# Antibody Fv design against a Pseudomonas DUF2635 protein

The target is a DUF2635 domain-containing protein from Pseudomonas: MRIYPSPGLLVRDPVKRDFLPELGREVPDGDIYWSRQLNSNDVTLDPPAPEASVPAKVEKTKAIEGSDRQ

The starting antibody Fv, with each chain numbered sequentially, is: VH: QVQLVQSGPEVKKPGASVKVSCKASGYTISENVSSWVRQAPGQGLEWLGWIYSGYGMTNYAQKFQGRVTMTTDTSTSTASMELRSLRSDDTAVYYCARVILIDRPYSGSLVLTGFDPWGQGTLVTVSS VL: DIQMTQSPVSLSASVGDRVTITCRASQSVRNFLNWYQQKPGRAPKLLIYYASNLQTGGPSRFSGRGSETEFSLTISSLQPEDFATYYCQQTGSSPWTFGQGTKLEIK

Every structure we discuss, and every conclusion about binding, comes from computation rather than measurement.

## Trial 1: Heavy-chain position 55

We begin with aspartate in place of heavy-chain Tyr55, a CDR-H2 residue lying against the target's Phe19. Predicted binding is reduced, so the starting sequence remains our working design. The aspartate finds no steady partner, and the pose shifts. A short, charged side chain is probably a poor cover for a phenyl ring.

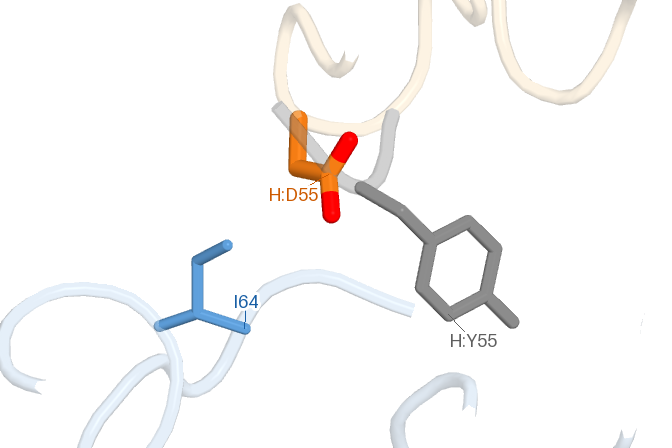
Aspartate replacing heavy-chain Tyr55, old binder overlaid on the new pose, with target Ile64; old side chains are gray, new ones orange and target residues blue. Each close-up shows one of several predicted models, with close polar atoms joined by dashes; a bond that most other predictions lack is treated as absent in the text.

## Trial 2: Heavy-chain position 110

Next comes tryptophan in place of heavy-chain Leu110. This CDR-H3 leucine touches target Arg12 and Phe19, and forms a backbone hydrogen bond with target Leu10. The variant is less likely to bind, by the model. Tryptophan keeps all of those contacts and adds packing against Leu10, so the contacts don't explain the loss. Perhaps its bulk fits awkwardly.

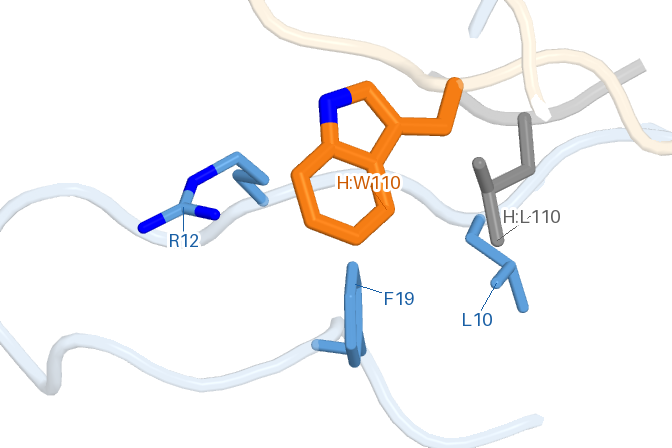
Tryptophan replacing heavy-chain Leu110, with target Leu10, Arg12 and Phe19.

## Trial 3: Heavy-chain position 112

Two residues along, we try valine in place of heavy-chain Leu112, which rests on target Leu10. Predicted binding is essentially unchanged, and we keep leucine. Valine still reaches Leu10, and it touches and hydrogen-bonds to the backbone at target Gly8. Meanwhile, heavy-chain Gly108 loses its backbone pairing with target Arg12. The gains and losses may simply cancel.

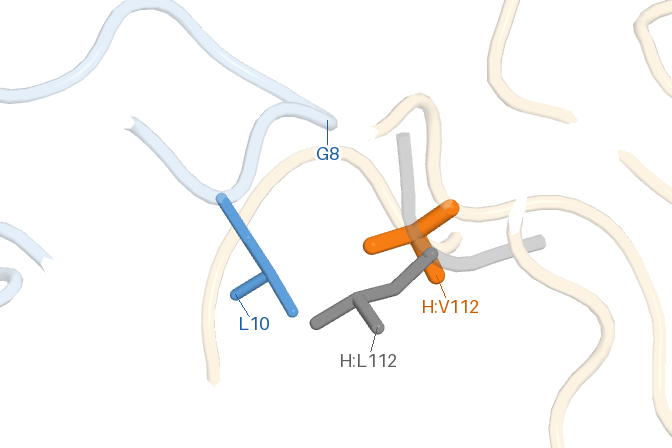
Valine replacing heavy-chain Leu112, old binder overlaid on the new pose, with target Gly8 and Leu10.

## Trial 4: Heavy-chain position 110 and light-chain position 32

Here we have isoleucine in place of heavy-chain Leu110, the neighbor of target Arg12 and Phe19, and leucine in place of light-chain Phe32, which covers target Gly8 and Leu9 from CDR-L1. Together they reduce predicted binding. Isoleucine retains the old contacts, while the light-chain leucine reaches only Gly8. Losing Leu9 could matter, as could isoleucine's different branching; we cannot separate the two.

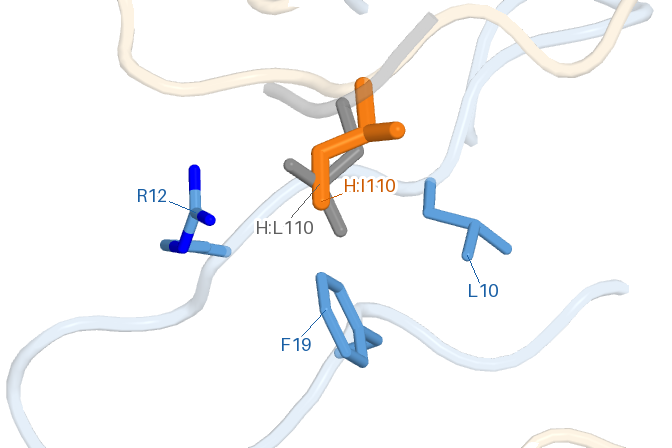
Isoleucine replacing heavy-chain Leu110, with target Leu10, Arg12 and Phe19.

## Trial 5: Heavy-chain positions 104 and 110

Now consider lysine in place of heavy-chain Arg104, which forms a salt bridge from CDR-H3 to target Asp42, along with phenylalanine in place of Leu110, beside target Arg12 and Phe19. By the model, this variant is less likely to bind. Lysine preserves the bridge, though its packing moves from Asp42 to target Leu9. Phenylalanine keeps leucine's contacts. A ring may be awkward at 110, but this pair alone cannot tell us.

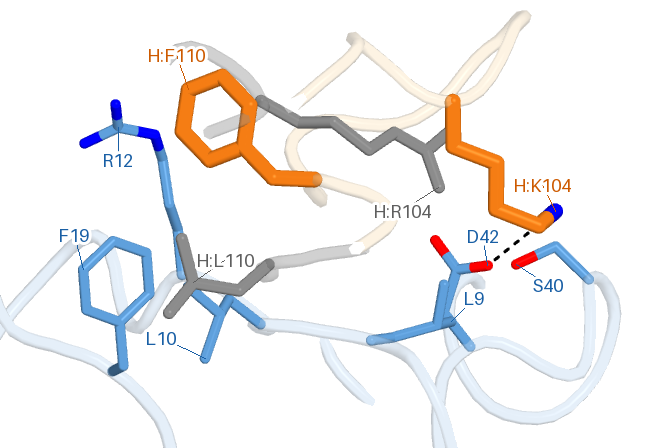
Lysine and phenylalanine replacing heavy-chain Arg104 and Leu110, with target Leu9, Leu10, Arg12, Phe19, Ser40 and Asp42.

## Trial 6: Heavy-chain position 52

In CDR-H2, we put aspartate in place of heavy-chain Tyr52, whose ring lies against both Leu10 and Phe19 of the target. Predicted binding is sharply reduced. The model can no longer place the antibody with confidence, so we have no new contacts to read. Most likely, a small carboxylate cannot stand in for a ring spanning two hydrophobic side chains.

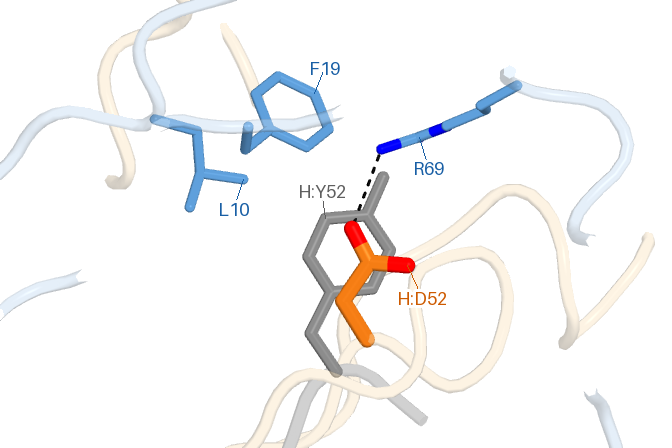
Aspartate replacing heavy-chain Tyr52, with target Leu10, Phe19 and Arg69.

## Trial 7: Heavy-chain position 55 and light-chain position 92

This trial pairs methionine in place of heavy-chain Tyr55, on target Phe19, with glutamate in place of light-chain Gly92, a CDR-L3 residue whose backbone bonds to target Gly8. The result is reduced predicted binding. Yet methionine touches target Asp18 as well as Phe19, and glutamate keeps the bond while adding contact with target Pro7. The contacts offer no explanation, and either substitution could be responsible.

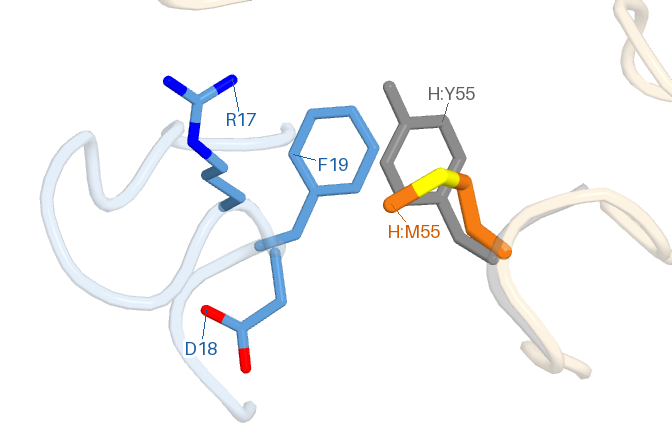
Methionine replacing heavy-chain Tyr55, old binder overlaid on the new pose, with target Arg17, Asp18 and Phe19.

## Trial 8: Heavy-chain position 56

What about aspartate in place of heavy-chain Gly56, a CDR-H2 residue with no steady target contact? Predicted binding stays about level, and the working design keeps glycine. The aspartate finds no partner either, which may be why this charge is tolerated so close to Tyr52 and Tyr55.

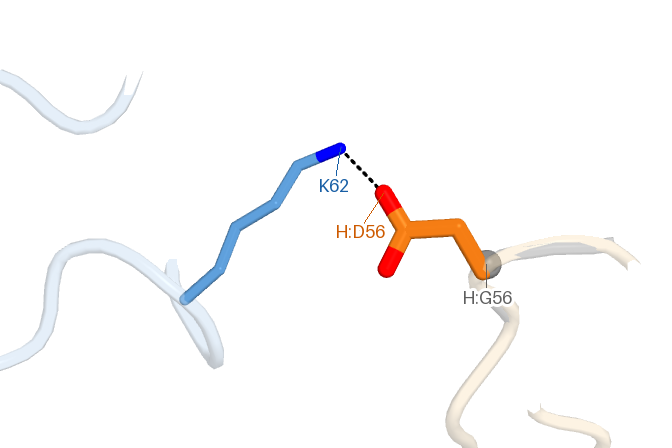
Aspartate replacing heavy-chain Gly56, old binder overlaid on the new pose, with target Lys62.

## Trial 9: Heavy-chain positions 110 and 112

We now combine valine in place of heavy-chain Leu110, against target Arg12 and Phe19, with tyrosine in place of Leu112, against target Leu10. The model makes this variant far less likely to bind. Valine holds the backbone bond to Leu10 but reaches neither Arg12 nor Phe19. Tyrosine touches target Gly8 and Leu10. Too little side chain at one position, too much at the other, or both could account for the drop.

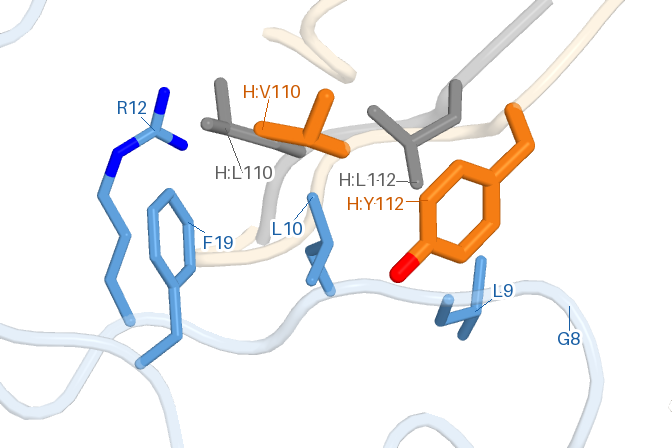
Valine and tyrosine replacing heavy-chain Leu110 and Leu112, with target Gly8, Leu9, Leu10, Arg12 and Phe19.

## Trial 10: Heavy-chain positions 104 and 109

Take aspartate in place of heavy-chain Arg104, and arginine in place of Ser109. Both original residues engage target Asp42, through a salt bridge and a hydrogen bond respectively. Predicted binding is greatly reduced, and no reliable pose emerges. Aspartate would set one negative charge against another, and arginine may be too large for the serine's space. We cannot apportion the damage.

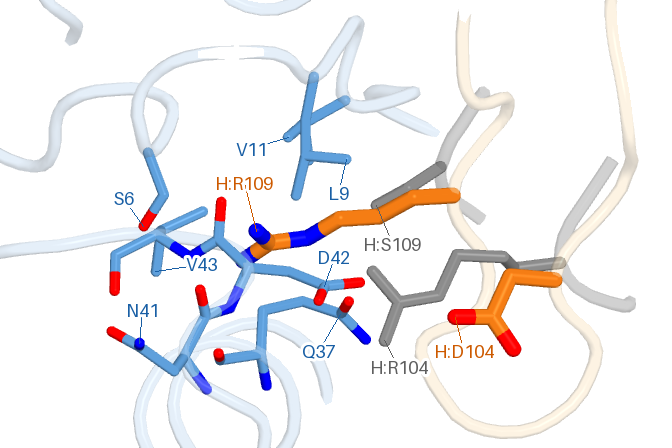
Aspartate and arginine replacing heavy-chain Arg104 and Ser109, overlaid on the earlier design's pose, with target residues including Leu9, Val11 and Asp42.

## Trial 11: Heavy-chain position 109

Here the substitution is alanine in place of heavy-chain Ser109, removing the hydroxyl that bonds to target Asp42. We see no real change in predicted binding, and serine stays. Alanine nestles against target Val11 and Asp42. That hydrogen bond therefore seems dispensable, at least when a small side chain can pack there instead.

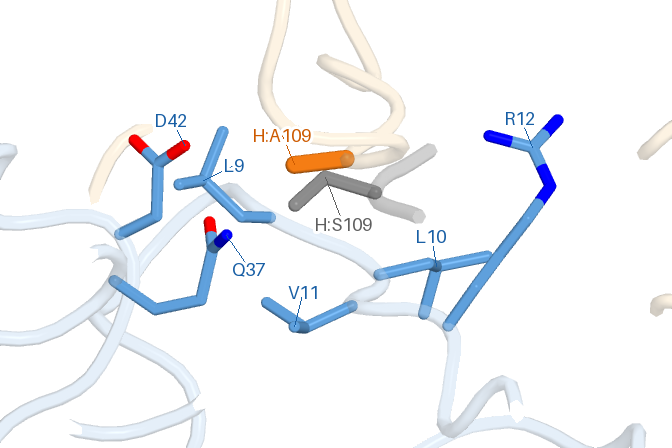
Alanine replacing heavy-chain Ser109, with target Leu9, Leu10, Val11, Arg12, Gln37 and Asp42.

## Trial 12: Heavy-chain position 104

We return to lysine in place of heavy-chain Arg104, the salt-bridge partner of target Asp42, this time alone. Predicted binding is improved, and Lys104 enters the working design. Lysine keeps the bridge and the packing on Asp42, and also lies against target Leu9. Its slimmer end may let it serve both neighbors.

The pose shifts too. Heavy-chain Leu112 takes over from light-chain Gly92 in bonding to the backbone of target Gly8, light-chain Arg30 bonds to target Pro7, and heavy-chain Gly108 loses its backbone pairing with target Arg12. Looking back, Phe110 becomes the likely liability in trial 5.

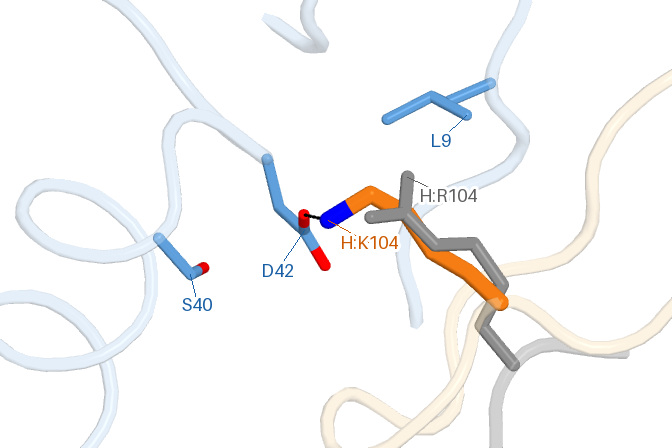
Lysine replacing heavy-chain Arg104, old binder overlaid on the new pose, with target Leu9, Ser40 and Asp42.

## Trial 13: Heavy-chain position 107 and light-chain position 91

Next we try glycine in place of heavy-chain Ser107, which hydrogen-bonds to target Asp42, with isoleucine in place of light-chain Thr91, which only grazes target Gly8. Compared with the working design, predicted binding is reduced. Glycine makes no steady contact, and isoleucine remains marginal. Heavy-chain Asp103 gains a salt bridge to target Arg12, evidently without compensating. The missing serine bond is a plausible cause, though it is not tested alone.

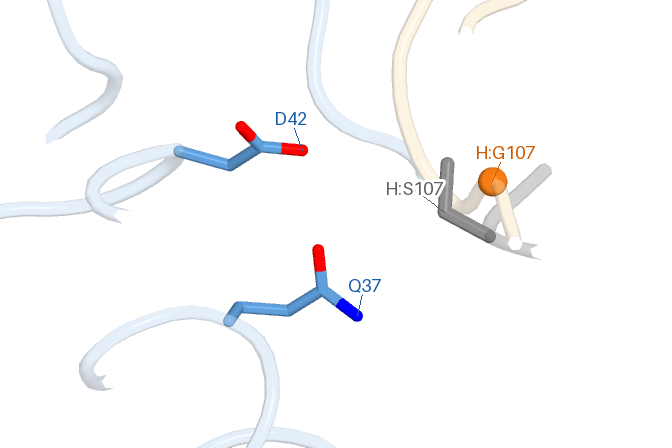
Glycine replacing heavy-chain Ser107, with target Gln37 and Asp42.

## Trial 14: Heavy-chain position 59

Back in CDR-H2, we have isoleucine in place of heavy-chain Asn59, which just brushes target Glu22. This leaves predicted binding much as it was, so asparagine remains. Isoleucine makes equally faint contact, suggesting that little depends on this side chain in this design.

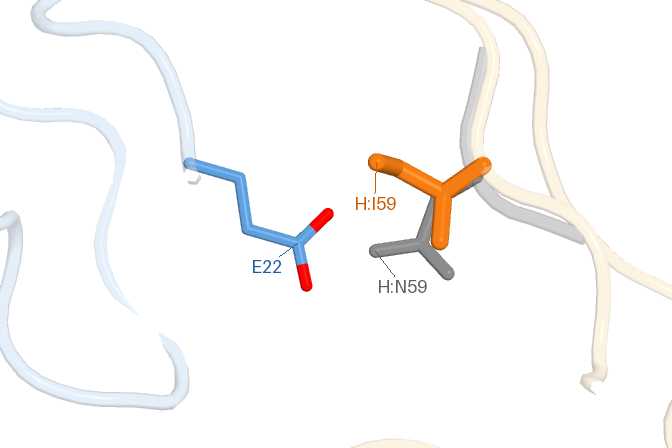
Isoleucine replacing heavy-chain Asn59, old binder overlaid on the new pose, with target Glu22.

## Trial 15: Heavy-chain position 50

Now comes phenylalanine in place of heavy-chain Trp50, a CDR-H2 residue that touches target Leu10. The antibody becomes less likely to bind, by the model. Phenylalanine has no steady target contact, and although heavy-chain Met57 now meets Leu10, light-chain Arg30 loses its bond to target Pro7. The smaller ring probably falls short, or supports the neighboring loops less well.

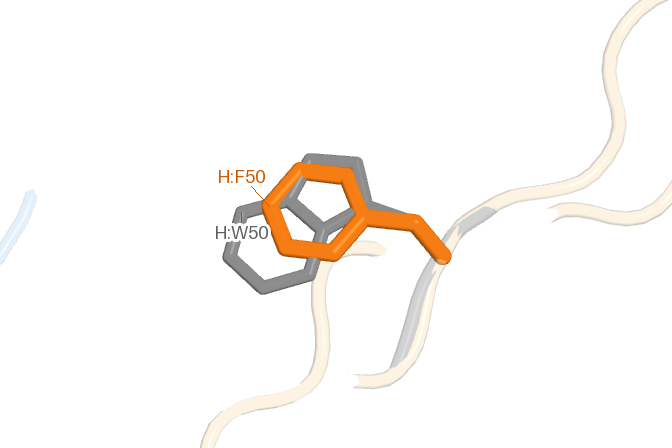
Phenylalanine replacing heavy-chain Trp50, old binder overlaid on the new pose, with no target residue near enough to draw.

## Trial 16: Heavy-chain position 110

We try threonine in place of heavy-chain Leu110, again changing the side chain against target Arg12 and Phe19. Predicted binding is reduced. The antibody adopts a different pose, with threonine keeping only the backbone bond to target Leu10. That bond survives every replacement here, so side-chain fit probably matters: valine and threonine fall short, while the rings and isoleucine reach but may have unsuitable shapes.

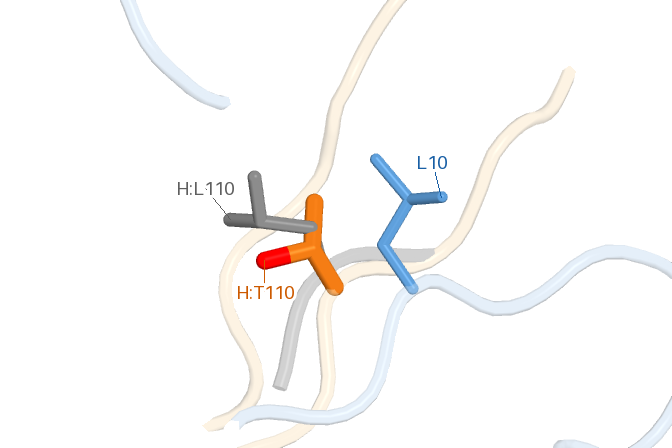
Threonine replacing heavy-chain Leu110, old binder overlaid on the new pose, with target Leu10.

## Trial 17: Heavy-chain position 111

Next door is isoleucine in place of heavy-chain Val111, which sits against target Leu9. The model finds this variant more likely to bind, and Ile111 joins Lys104 in the working design. The partner is still Leu9, so no new contact explains the gain. Isoleucine keeps valine's branching and adds one carbon, which may fill the space more snugly.

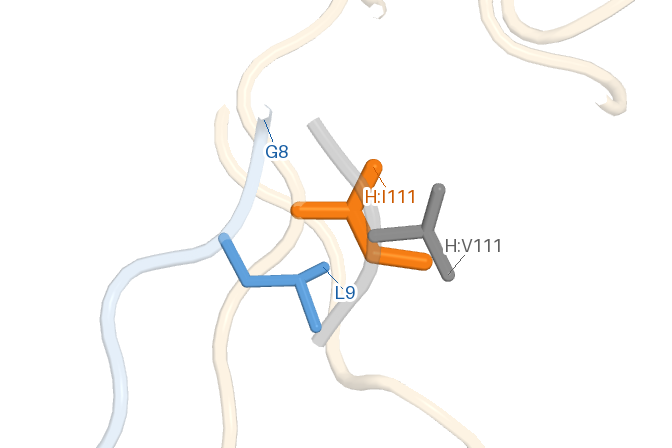
Isoleucine replacing heavy-chain Val111, with target Gly8 and Leu9.

## Trial 18: Heavy-chain position 108 and light-chain position 94

Here we put threonine in place of heavy-chain Gly108, whose backbone hydrogen-bonds to target Arg12, and glutamine in place of light-chain Ser94, a CDR-L3 residue with no steady target contact. Predicted binding is improved, and both are carried forward. Threonine retains the Arg12 bond and adds one to Tyr33, in a target helix. Glutamine makes only glancing contact with target Glu22. The Tyr33 bond is an appealing explanation, but the credit belongs to the pair.

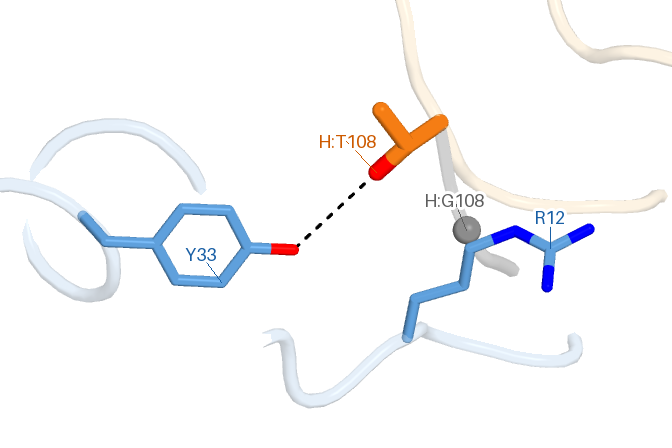
Threonine replacing heavy-chain Gly108, with target Arg12 and Tyr33.

## What this target wants from a binder

The best design carries heavy-chain Lys104, Thr108 and Ile111, and light-chain Gln94. By the model, it is far more likely to bind than the starting antibody, and its interface is confidently predicted.

Its sequence is: VH: QVQLVQSGPEVKKPGASVKVSCKASGYTISENVSSWVRQAPGQGLEWLGWIYSGYGMTNYAQKFQGRVTMTTDTSTSTASMELRSLRSDDTAVYYCARVILIDKPYSTSLILTGFDPWGQGTLVTVSS VL: DIQMTQSPVSLSASVGDRVTITCRASQSVRNFLNWYQQKPGRAPKLLIYYASNLQTGGPSRFSGRGSETEFSLTISSLQPEDFATYYCQQTGSQPWTFGQGTKLEIK

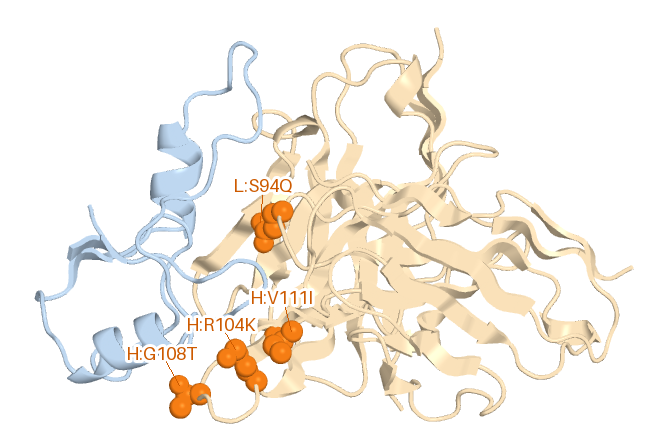
The whole final complex, with the target pale blue, the binder pale orange and side chains that differ from the start as orange spheres.

The predictions favor hydrophobic cover for the target's loop residues Leu9, Leu10 and Phe19. In the heavy chain, that means tyrosines at 52 and 55, leucine at 110, isoleucine at 111, and leucine or valine at 112. Tryptophan is preferred to phenylalanine at 50, although it makes no steady contact in the final pose. Light-chain Phe32 covers target Gly8 and Leu9, while heavy-chain residues 110 and 112 pair with the target's backbone at Leu10 and Gly8.

Around target Asp42, the predictions favor a positive charge at heavy-chain 104, preferably lysine, with small residues nearby: serine at 107, and serine or alanine at 109. Threonine at 108 adds a link to target Tyr33, with its benefit seen only alongside light-chain Gln94.

They argue against aspartate on the hydrophobic patch, against replacing Leu110 with larger, smaller or differently branched residues, and against reversing the charge at 104 while enlarging 109. Heavy-chain positions 56 and 59 tolerate the substitutions tried. Extra contacts alone are a poor guide to predicted binding here; the gains come with modest changes that keep each altered residue's partners and extend its fit.